Designing a minibinder against a bacterial regulatory protein

The target was a bacterial regulatory protein with this sequence: MMISIGYRNYLLAERIVAIVSPETRPTRNLIAGAKERGMLVDATMGKKTKSVIVTNSNHVVLSANSADTIVHRIEMSGEKIRVDEEN

The binder started from this sequence: MSLEEELKEVFKDSVRVWKYVNRRRGEEAIVEHALEAFDYLWEGQDAGKMSEEERERAKRLLRRYVLEELRR

This is the structural model for those sequences.
């Protein structure tokens, strides 16, 4: 699922607080808290979570794309990223 | 794992994002973004367990790490 401002169906890089590894204790606790508050966005489509994106709207997004893949897309696109597919 | 190693592992992929997002605002804006992210991740789970002295140490380590990455 994509959240955007002014660029429908996209997450703006400027809204990203952090991209973090799903394997660390701080990240696991962050995910659990977001789920309890209804602020967890599961964009994995049932695949393994490879990265976790924290937004300035307090949402936590689970992605099946590696953090390096997402960062590369940000650097190449300049304004938009996809978090819900592995294309 | 030491505190420094944990901070690096958690944020290893975020520095490039912070650099890009703040590319027109300079190093201090990048550091401020990193410190906001630290508060977000640690305040929600370990805020009551970390002394003010420990928080300040973590922030100094994170600041150092970010600046080192920017100057590579």
């Amino acid at each position: 699922m994509m959240i955007s401002i002014g660029y429908r169906n996209y997450l703006l890089a400027e809204r990203i607080v952090a991209i973090v590894s799903p394997e660390t204790r701080p990240t696991r606790n962050l995910i659990a808290g977001a789920k309890e508050r209804g602020m967890l966005v599961d964009a994995t489509m049932g695949k393994k979570t490879k990265s976790v994106i924290v937004t300035n709207s307090n949402h936590v997004v689970l992605s099946a794309n590696s953090a390096d893949t997402i960062v590369h897309r940000i650097e190449m696109s300049g304004e938009k990223i996809r978090v819900d597919e592995e294309n | 794992m030491s505190l420094e190693e944990e901070l690096k592992e958690v944020f290893k992929d975020s520095v490039r994002v912070w650099k890009y997002v703040n590319r027109r605002r300079g190093e201090e804006a990048i550091v401020e973004h990193a410190l906001e992210a630290f508060d977000y991740l640690w305040e929600g789970q370990d805020a009551g367990k970390m002394s003010e002295e420990e928080r300040e140490r973590a922030k100094r380590l994170l600041r150092r790490y970010v600046l080192e990455e920017l100057r590579r």

All structures, and the direction of every change in binding, came from computation and were never checked by experiment.

The first mutant, His33Tyr in the binder's second helix, ranked lower than the starting design. Like histidine, tyrosine hydrogen-bonded to the backbone of target Ile16 and rested against target Val17. Elsewhere, however, binder Val10 and Phe11 let go of target Val20, and Phe11 also left target Ala18. The larger ring may have preserved its own contacts by unsettling others.

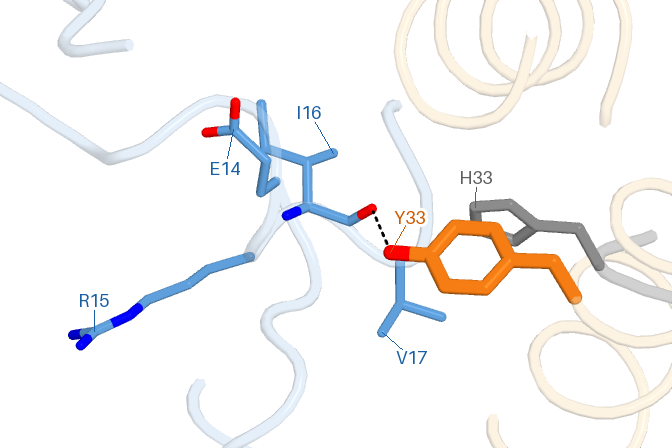
His33Tyr beside target Glu14, Arg15, Ile16 and Val17, with the old side chain gray, the new one orange and target residues blue. In every panel, a dashed line is a polar contact in that particular model; the description keeps to bonds found in a majority of the models.

Gln45Phe, in the loop after the binder's second helix, left the ranking essentially unchanged. Glutamine had touched target Asn29, whereas phenylalanine lay against target Pro26. The backbone of binder Gly44 gained a hydrogen bond to Asn29, but binder Val21 lost target Ala13 and Glu14, so gains and losses perhaps cancelled.

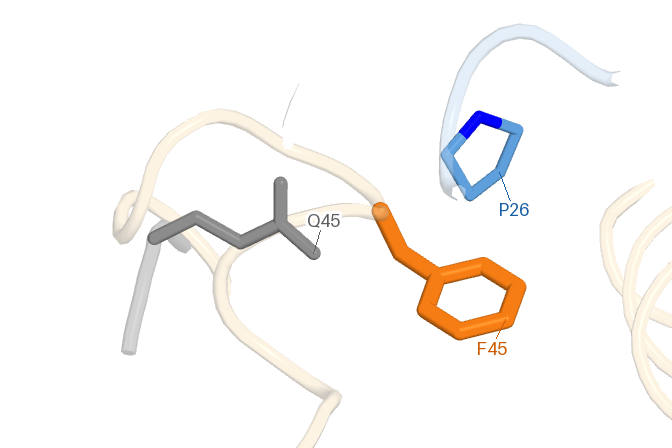
Gln45Phe near target Pro26, with the old binder laid onto the new pose.

In the binder's first helix, Arg16Pro ranked about level with the start. Arginine's salt bridges to target Asp68 and Glu75 disappeared, while contact with target Val71 survived. Those charge pairs apparently added little, as often happens when water competes for them. Proline usually strains a helix, but no net penalty showed here.

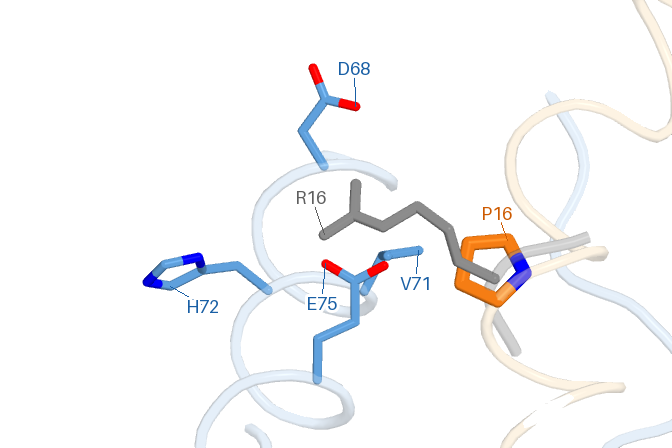
Arg16Pro with target Asp68, Val71, His72 and Glu75.

Predicted binding held steady with Asp46Pro in the binder's loop. Aspartate had formed a salt bridge with target Arg25, and proline found no lasting partner. Either the bridge was dispensable or a new contact between binder Val17 and target Ile74 may have offset its loss.

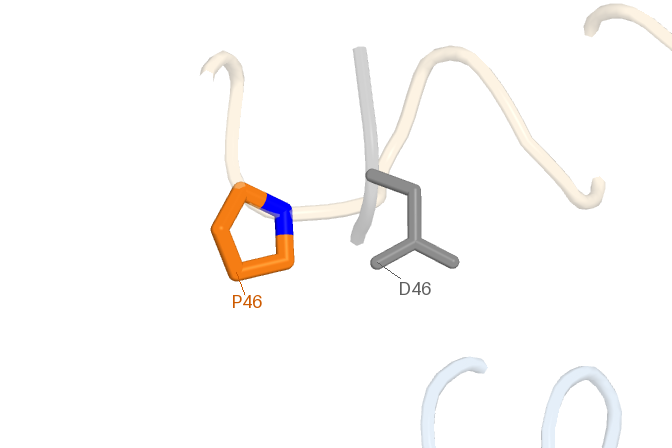
Asp46Pro, with the old binder overlaid on the new pose and no target residue near enough to draw.

Val17Thr, in the first helix, was predicted to diminish binding. Both side chains sat against target Ile16 and Ile19, as their similar shapes would suggest. Threonine replaces a methyl group with a hydroxyl, however, and placing that polar group against hydrophobic isoleucines probably cost it favorable interactions with water.

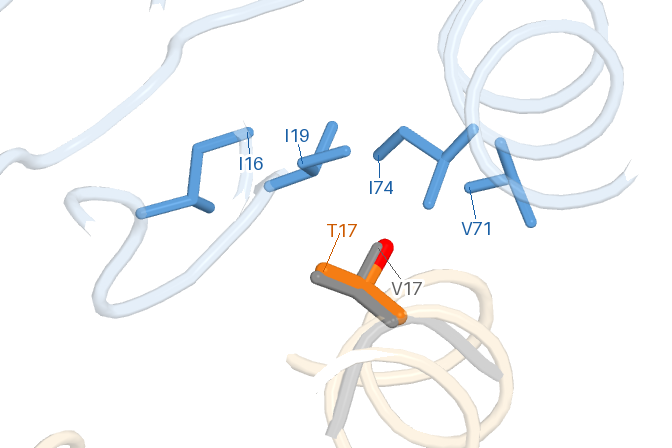
Val17Thr among target Ile16, Ile19, Val71 and Ile74.

Back in the loop, Asp46His ranked lower than the starting design. Histidine gave up the salt bridge to target Arg25 without making a stable replacement, and binder Val21 slipped off target Ala13. Since proline had removed the same bridge harmlessly, its loss alone did not explain this result.

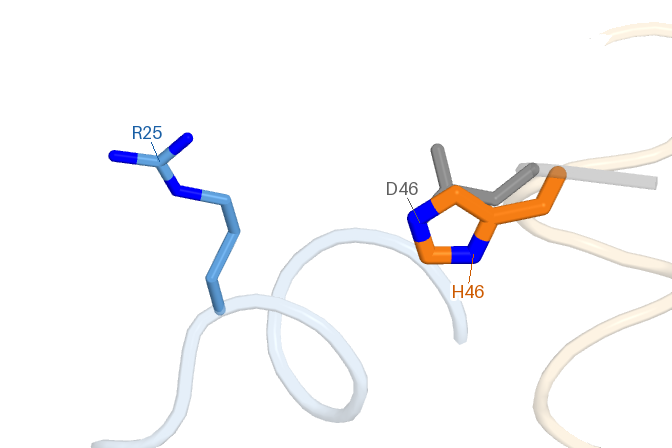
Asp46His next to target Arg25.

The first-helix mutation Phe11Val made no appreciable difference to the ranking. The aromatic ring had covered target Ala18 and Val20, which the shorter valine did not reliably reach, and binder Val10 lost target Thr24. Binder Leu41 picked up contact with Val20, possibly keeping that hydrophobic patch covered.

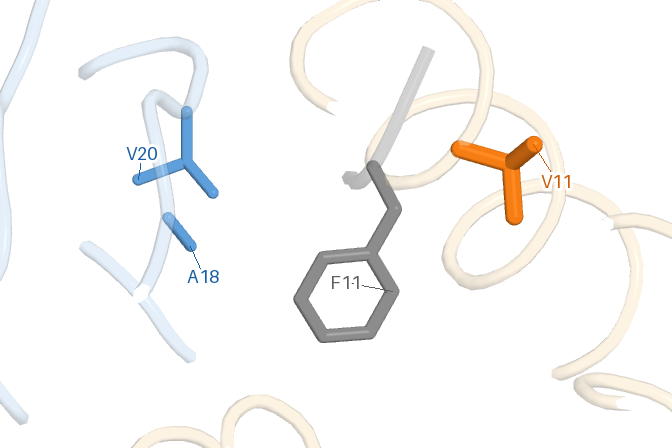
Phe11Val with target Ala18 and Val20.

Trp18Phe, further along the same helix, ranked far lower. Tryptophan had donated a hydrogen bond to the backbone of target Val17. Phenylalanine, which has no ring nitrogen, only grazed that residue, and binder Phe11 also came away from target Ala18 and Val20. The tryptophan's hydrogen bond, perhaps aided by its bulk, seemed to anchor this part of the helix.

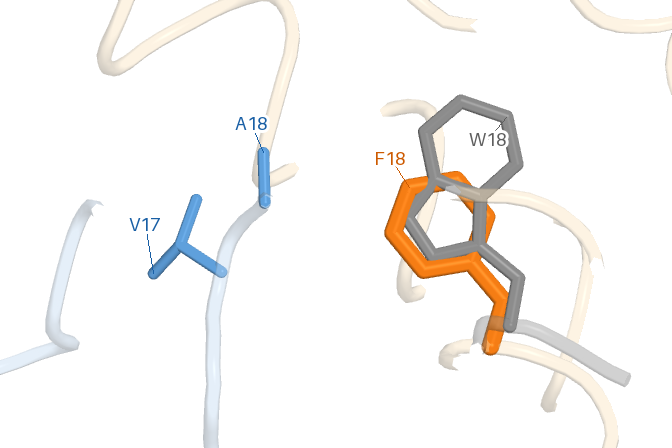
Trp18Phe beside target Val17 and Ala18.

With Glu9Ser, early in the first helix, the ranking stayed about where it was. Glutamate and serine each merely brushed target Thr24, so removing the charge and shortening the side chain presumably disturbed little.

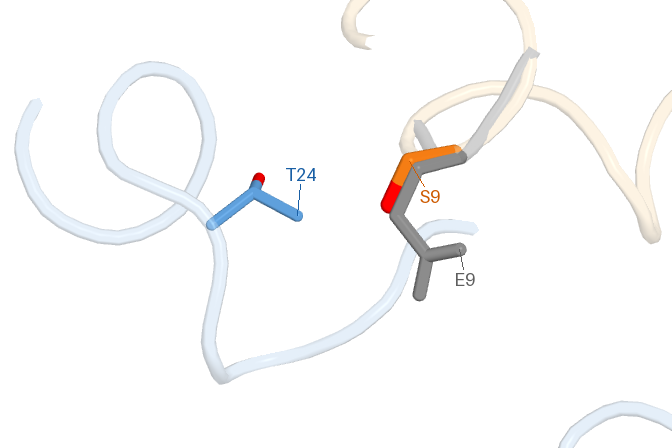
Glu9Ser near target Thr24.

Ser14Met, in the middle of the first helix, was predicted to diminish binding sharply. Serine had nestled against target Ala18 and hydrogen-bonded to the backbone of target Ile19. With methionine, the binder could not be placed reliably, leaving no new contacts to interpret. A long side chain without a hydroxyl probably could neither fit so close to the target strand nor satisfy its backbone.

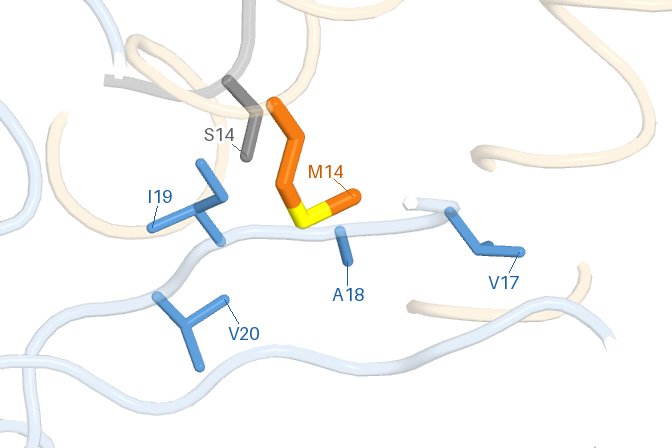
Ser14Met with target Val17, Ala18, Ile19 and Val20.

In the second helix, Ala37Phe ranked lower. Alanine had touched only target Val17, while phenylalanine also reached target Ala18, Val20 and Val54. At the same time, binder Val10 and Phe11 lost their hold on that strand. The ring may have acted as a wedge, gaining contacts for itself while displacing its neighbors.

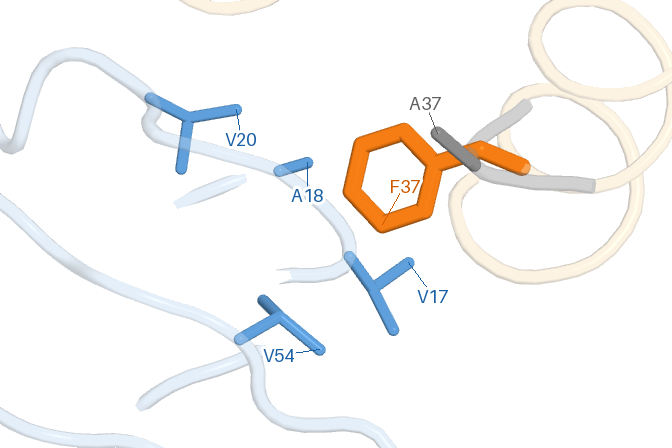
Ala37Phe among target Val17, Ala18, Val20 and Val54.

Ala37Met, at the same position, ranked far lower than the start. Methionine extended from target Val17 to Ala18 and Val54, but binder Phe11 lost its contacts and binder His33 no longer hydrogen-bonded to the backbone of target Ile16. Crowding was again a plausible cause, and the missing hydrogen bond might explain why methionine fared worse than the bulkier phenylalanine.

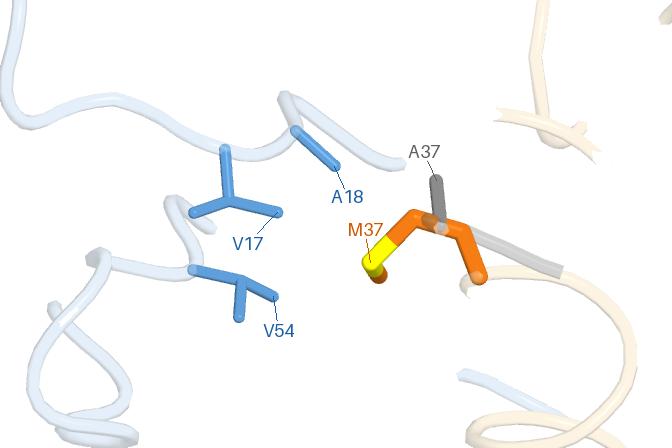
Ala37Met beside target Val17, Ala18 and Val54.

The first-helix mutant Phe11Ala was predicted to diminish binding. Alanine kept neither of the ring's contacts with target Ala18 and Val20, and the binder shifted: its Val10 left target Val20 and Thr24, and its Asp13 moved from target Ala67 to Val20. Given that valine had been tolerated, some hydrophobic bulk here seemed necessary to keep the binder seated.

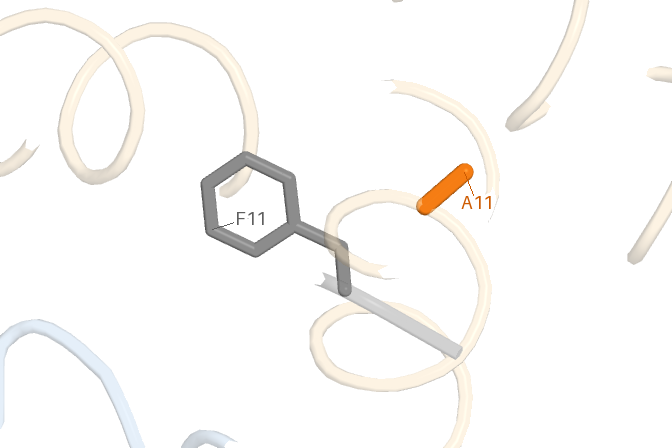
Phe11Ala, with the old binder superimposed on the new pose and no target residue within drawing range.

Trp42Tyr, at the end of the second helix, ranked higher and replaced the starting design as the running best. Both rings lay against target Pro26, a natural pairing because aromatic faces stack well on proline. The contacts did not reveal why tyrosine was preferred.

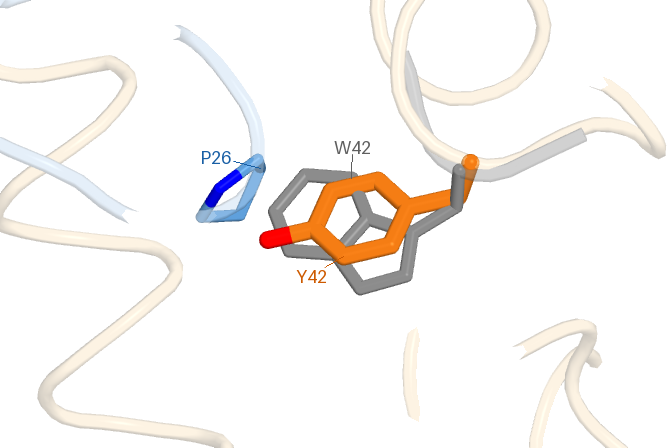
Trp42Tyr next to target Pro26.

Added to the design carrying Tyr42, the loop mutation Gln45Phe ranked about the same and was not kept. Glutamine had only skimmed target Leu30 here, while phenylalanine met Asn29, Leu30 and Gly33 along a target helix. Why that broader contact brought no advantage was unclear.

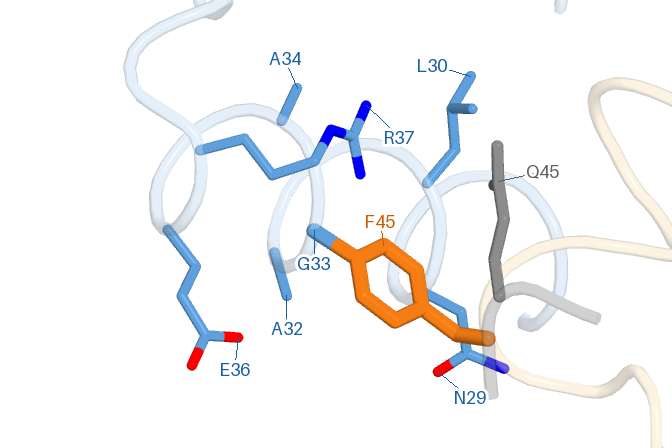
Gln45Phe alongside target residues including Asn29, Leu30, Gly33 and Arg37.

Ala37Gly, in the second helix, was predicted to boost binding and joined Tyr42 in the running best. Alanine's contact with target Val17 became marginal with glycine. Binder Val10, Ser14 and His33 also lost packing against target Val20, Ala18 and Val17, respectively, so added contact could not account for the gain. Together with the phenylalanine and methionine results, this suggested a tight spot where even a methyl group was slightly in the way.

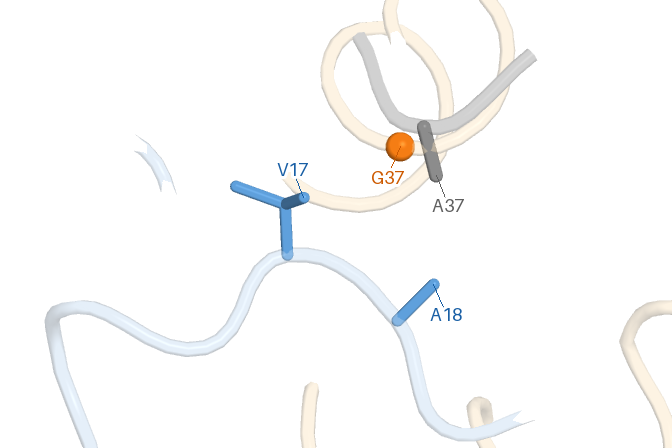
Ala37Gly with target Val17 and Ala18.

The double mutant Glu9Tyr/Gln45Phe, altering the first helix and the loop, ranked higher, and both mutations entered the running best. Tyr9 touched target Thr24, as glutamate had in the preceding design. Position 45 exchanged target Asn29 for a largely hydrophobic patch formed by target Leu30, Gly33, Ala34, Arg37, Met39 and Asn58, and its backbone hydrogen-bonded to Arg37. Meanwhile, binder Glu6 lost a salt bridge to target Arg25, and binder Tyr40 left target Val54. Burial of Phe45 was a tempting explanation, but Gln45Phe had been neutral before, and neither mutation was tried alone alongside Gly37, so neither could claim the credit.

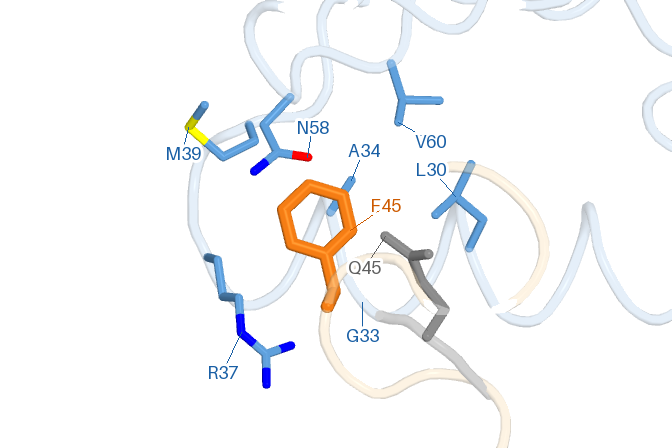
Gln45Phe among target Leu30, Gly33, Ala34, Arg37, Met39 and Asn58, with the old binder laid onto the new pose.

Leu41Gln, in the second helix, ranked far lower than the running best. Leucine had spanned target Pro26 and Leu30, and glutamine retained only Leu30. Binder Tyr42 also lost Pro26, while binder Phe45 moved onto it from target Leu30 and Gly33. A polar amide probably disrupted the hydrophobic cluster that positioned both rings.

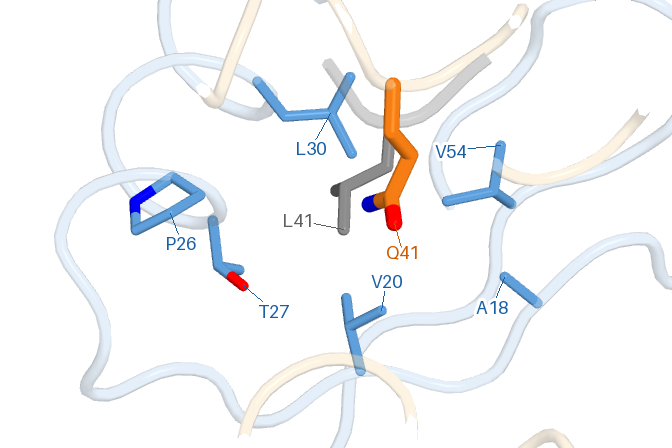
Leu41Gln with target Ala18, Val20, Pro26, Thr27, Leu30 and Val54.

Phe11Met/Arg16Lys, both in the first helix, was predicted to diminish binding greatly. Methionine did not maintain phenylalanine's contact with target Ala18, and lysine kept target Val71 but dropped the salt bridges to target Asp68 and Glu75. Further away, binder Leu41 and Tyr42 left target Pro26, and binder Phe45 left target Leu30. Each position had tolerated a substitution earlier, so this wider rearrangement may have mattered most, though it could not be traced to either mutation.

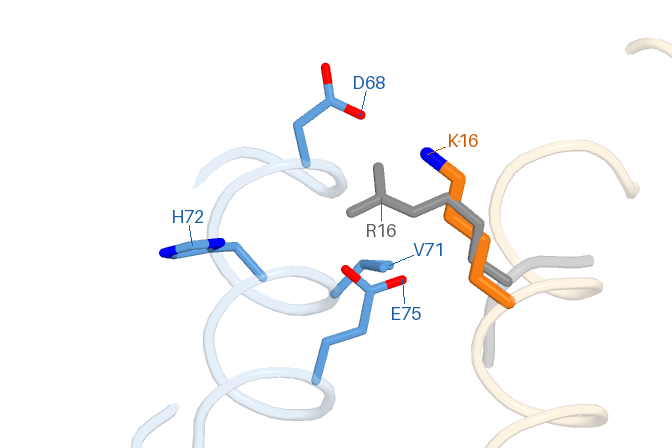
Arg16Lys beside target Asp68, Val71, His72 and Glu75.

The best design overall carried Glu9Tyr/Ala37Gly/Trp42Tyr/Gln45Phe, ranked far higher than the start and had a confidently predicted interface. Its sequence was: MSLEEELKYVFKDSVRVWKYVNRRRGEEAIVEHALEGFDYLYEGFDAGKMSEEERERAKRLLRRYVLEELRR

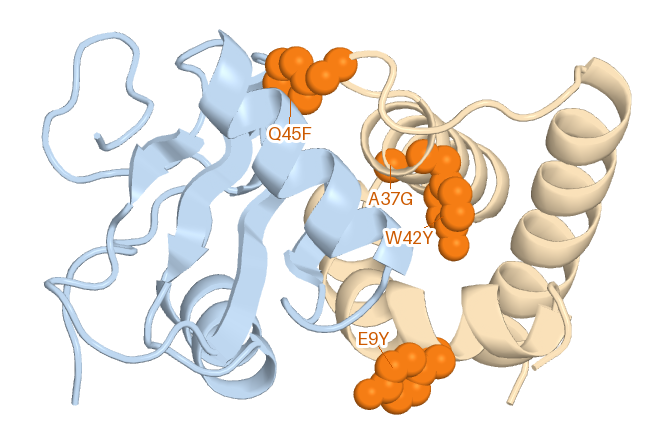
The final complex, with the target pale blue, the binder pale orange and the side chains changed by Glu9Tyr/Ala37Gly/Trp42Tyr/Gln45Phe as orange spheres.

Against this target, the predictions favored a binder that hydrogen-bonded to the backbone from target Ile16 to Ile19, using a small serine at binder position 14, tryptophan at 18 and histidine at 33. They also favored a nonpolar valine at binder position 17, facing the target's isoleucines, some hydrophobic bulk at 11, and glycine at 37, where the second helix passed the target strand. Around target Pro26 and Leu30, the preferred arrangement was a cluster of binder Leu41, Tyr42 and Phe45, although Phe45 was part of a gain only in company with Tyr9 and Gly37.

The salt bridges from binder positions 16 and 46 appeared less important, since each could be removed from the starting design without a predicted cost. The changes to avoid were bulky side chains at binder positions 14 and 37, loss of the hydrogen-bond donor at 18, polar replacements at 17 and 41, alanine at 11, tyrosine at 33, histidine at 46, and methionine at 11 paired with lysine at 16.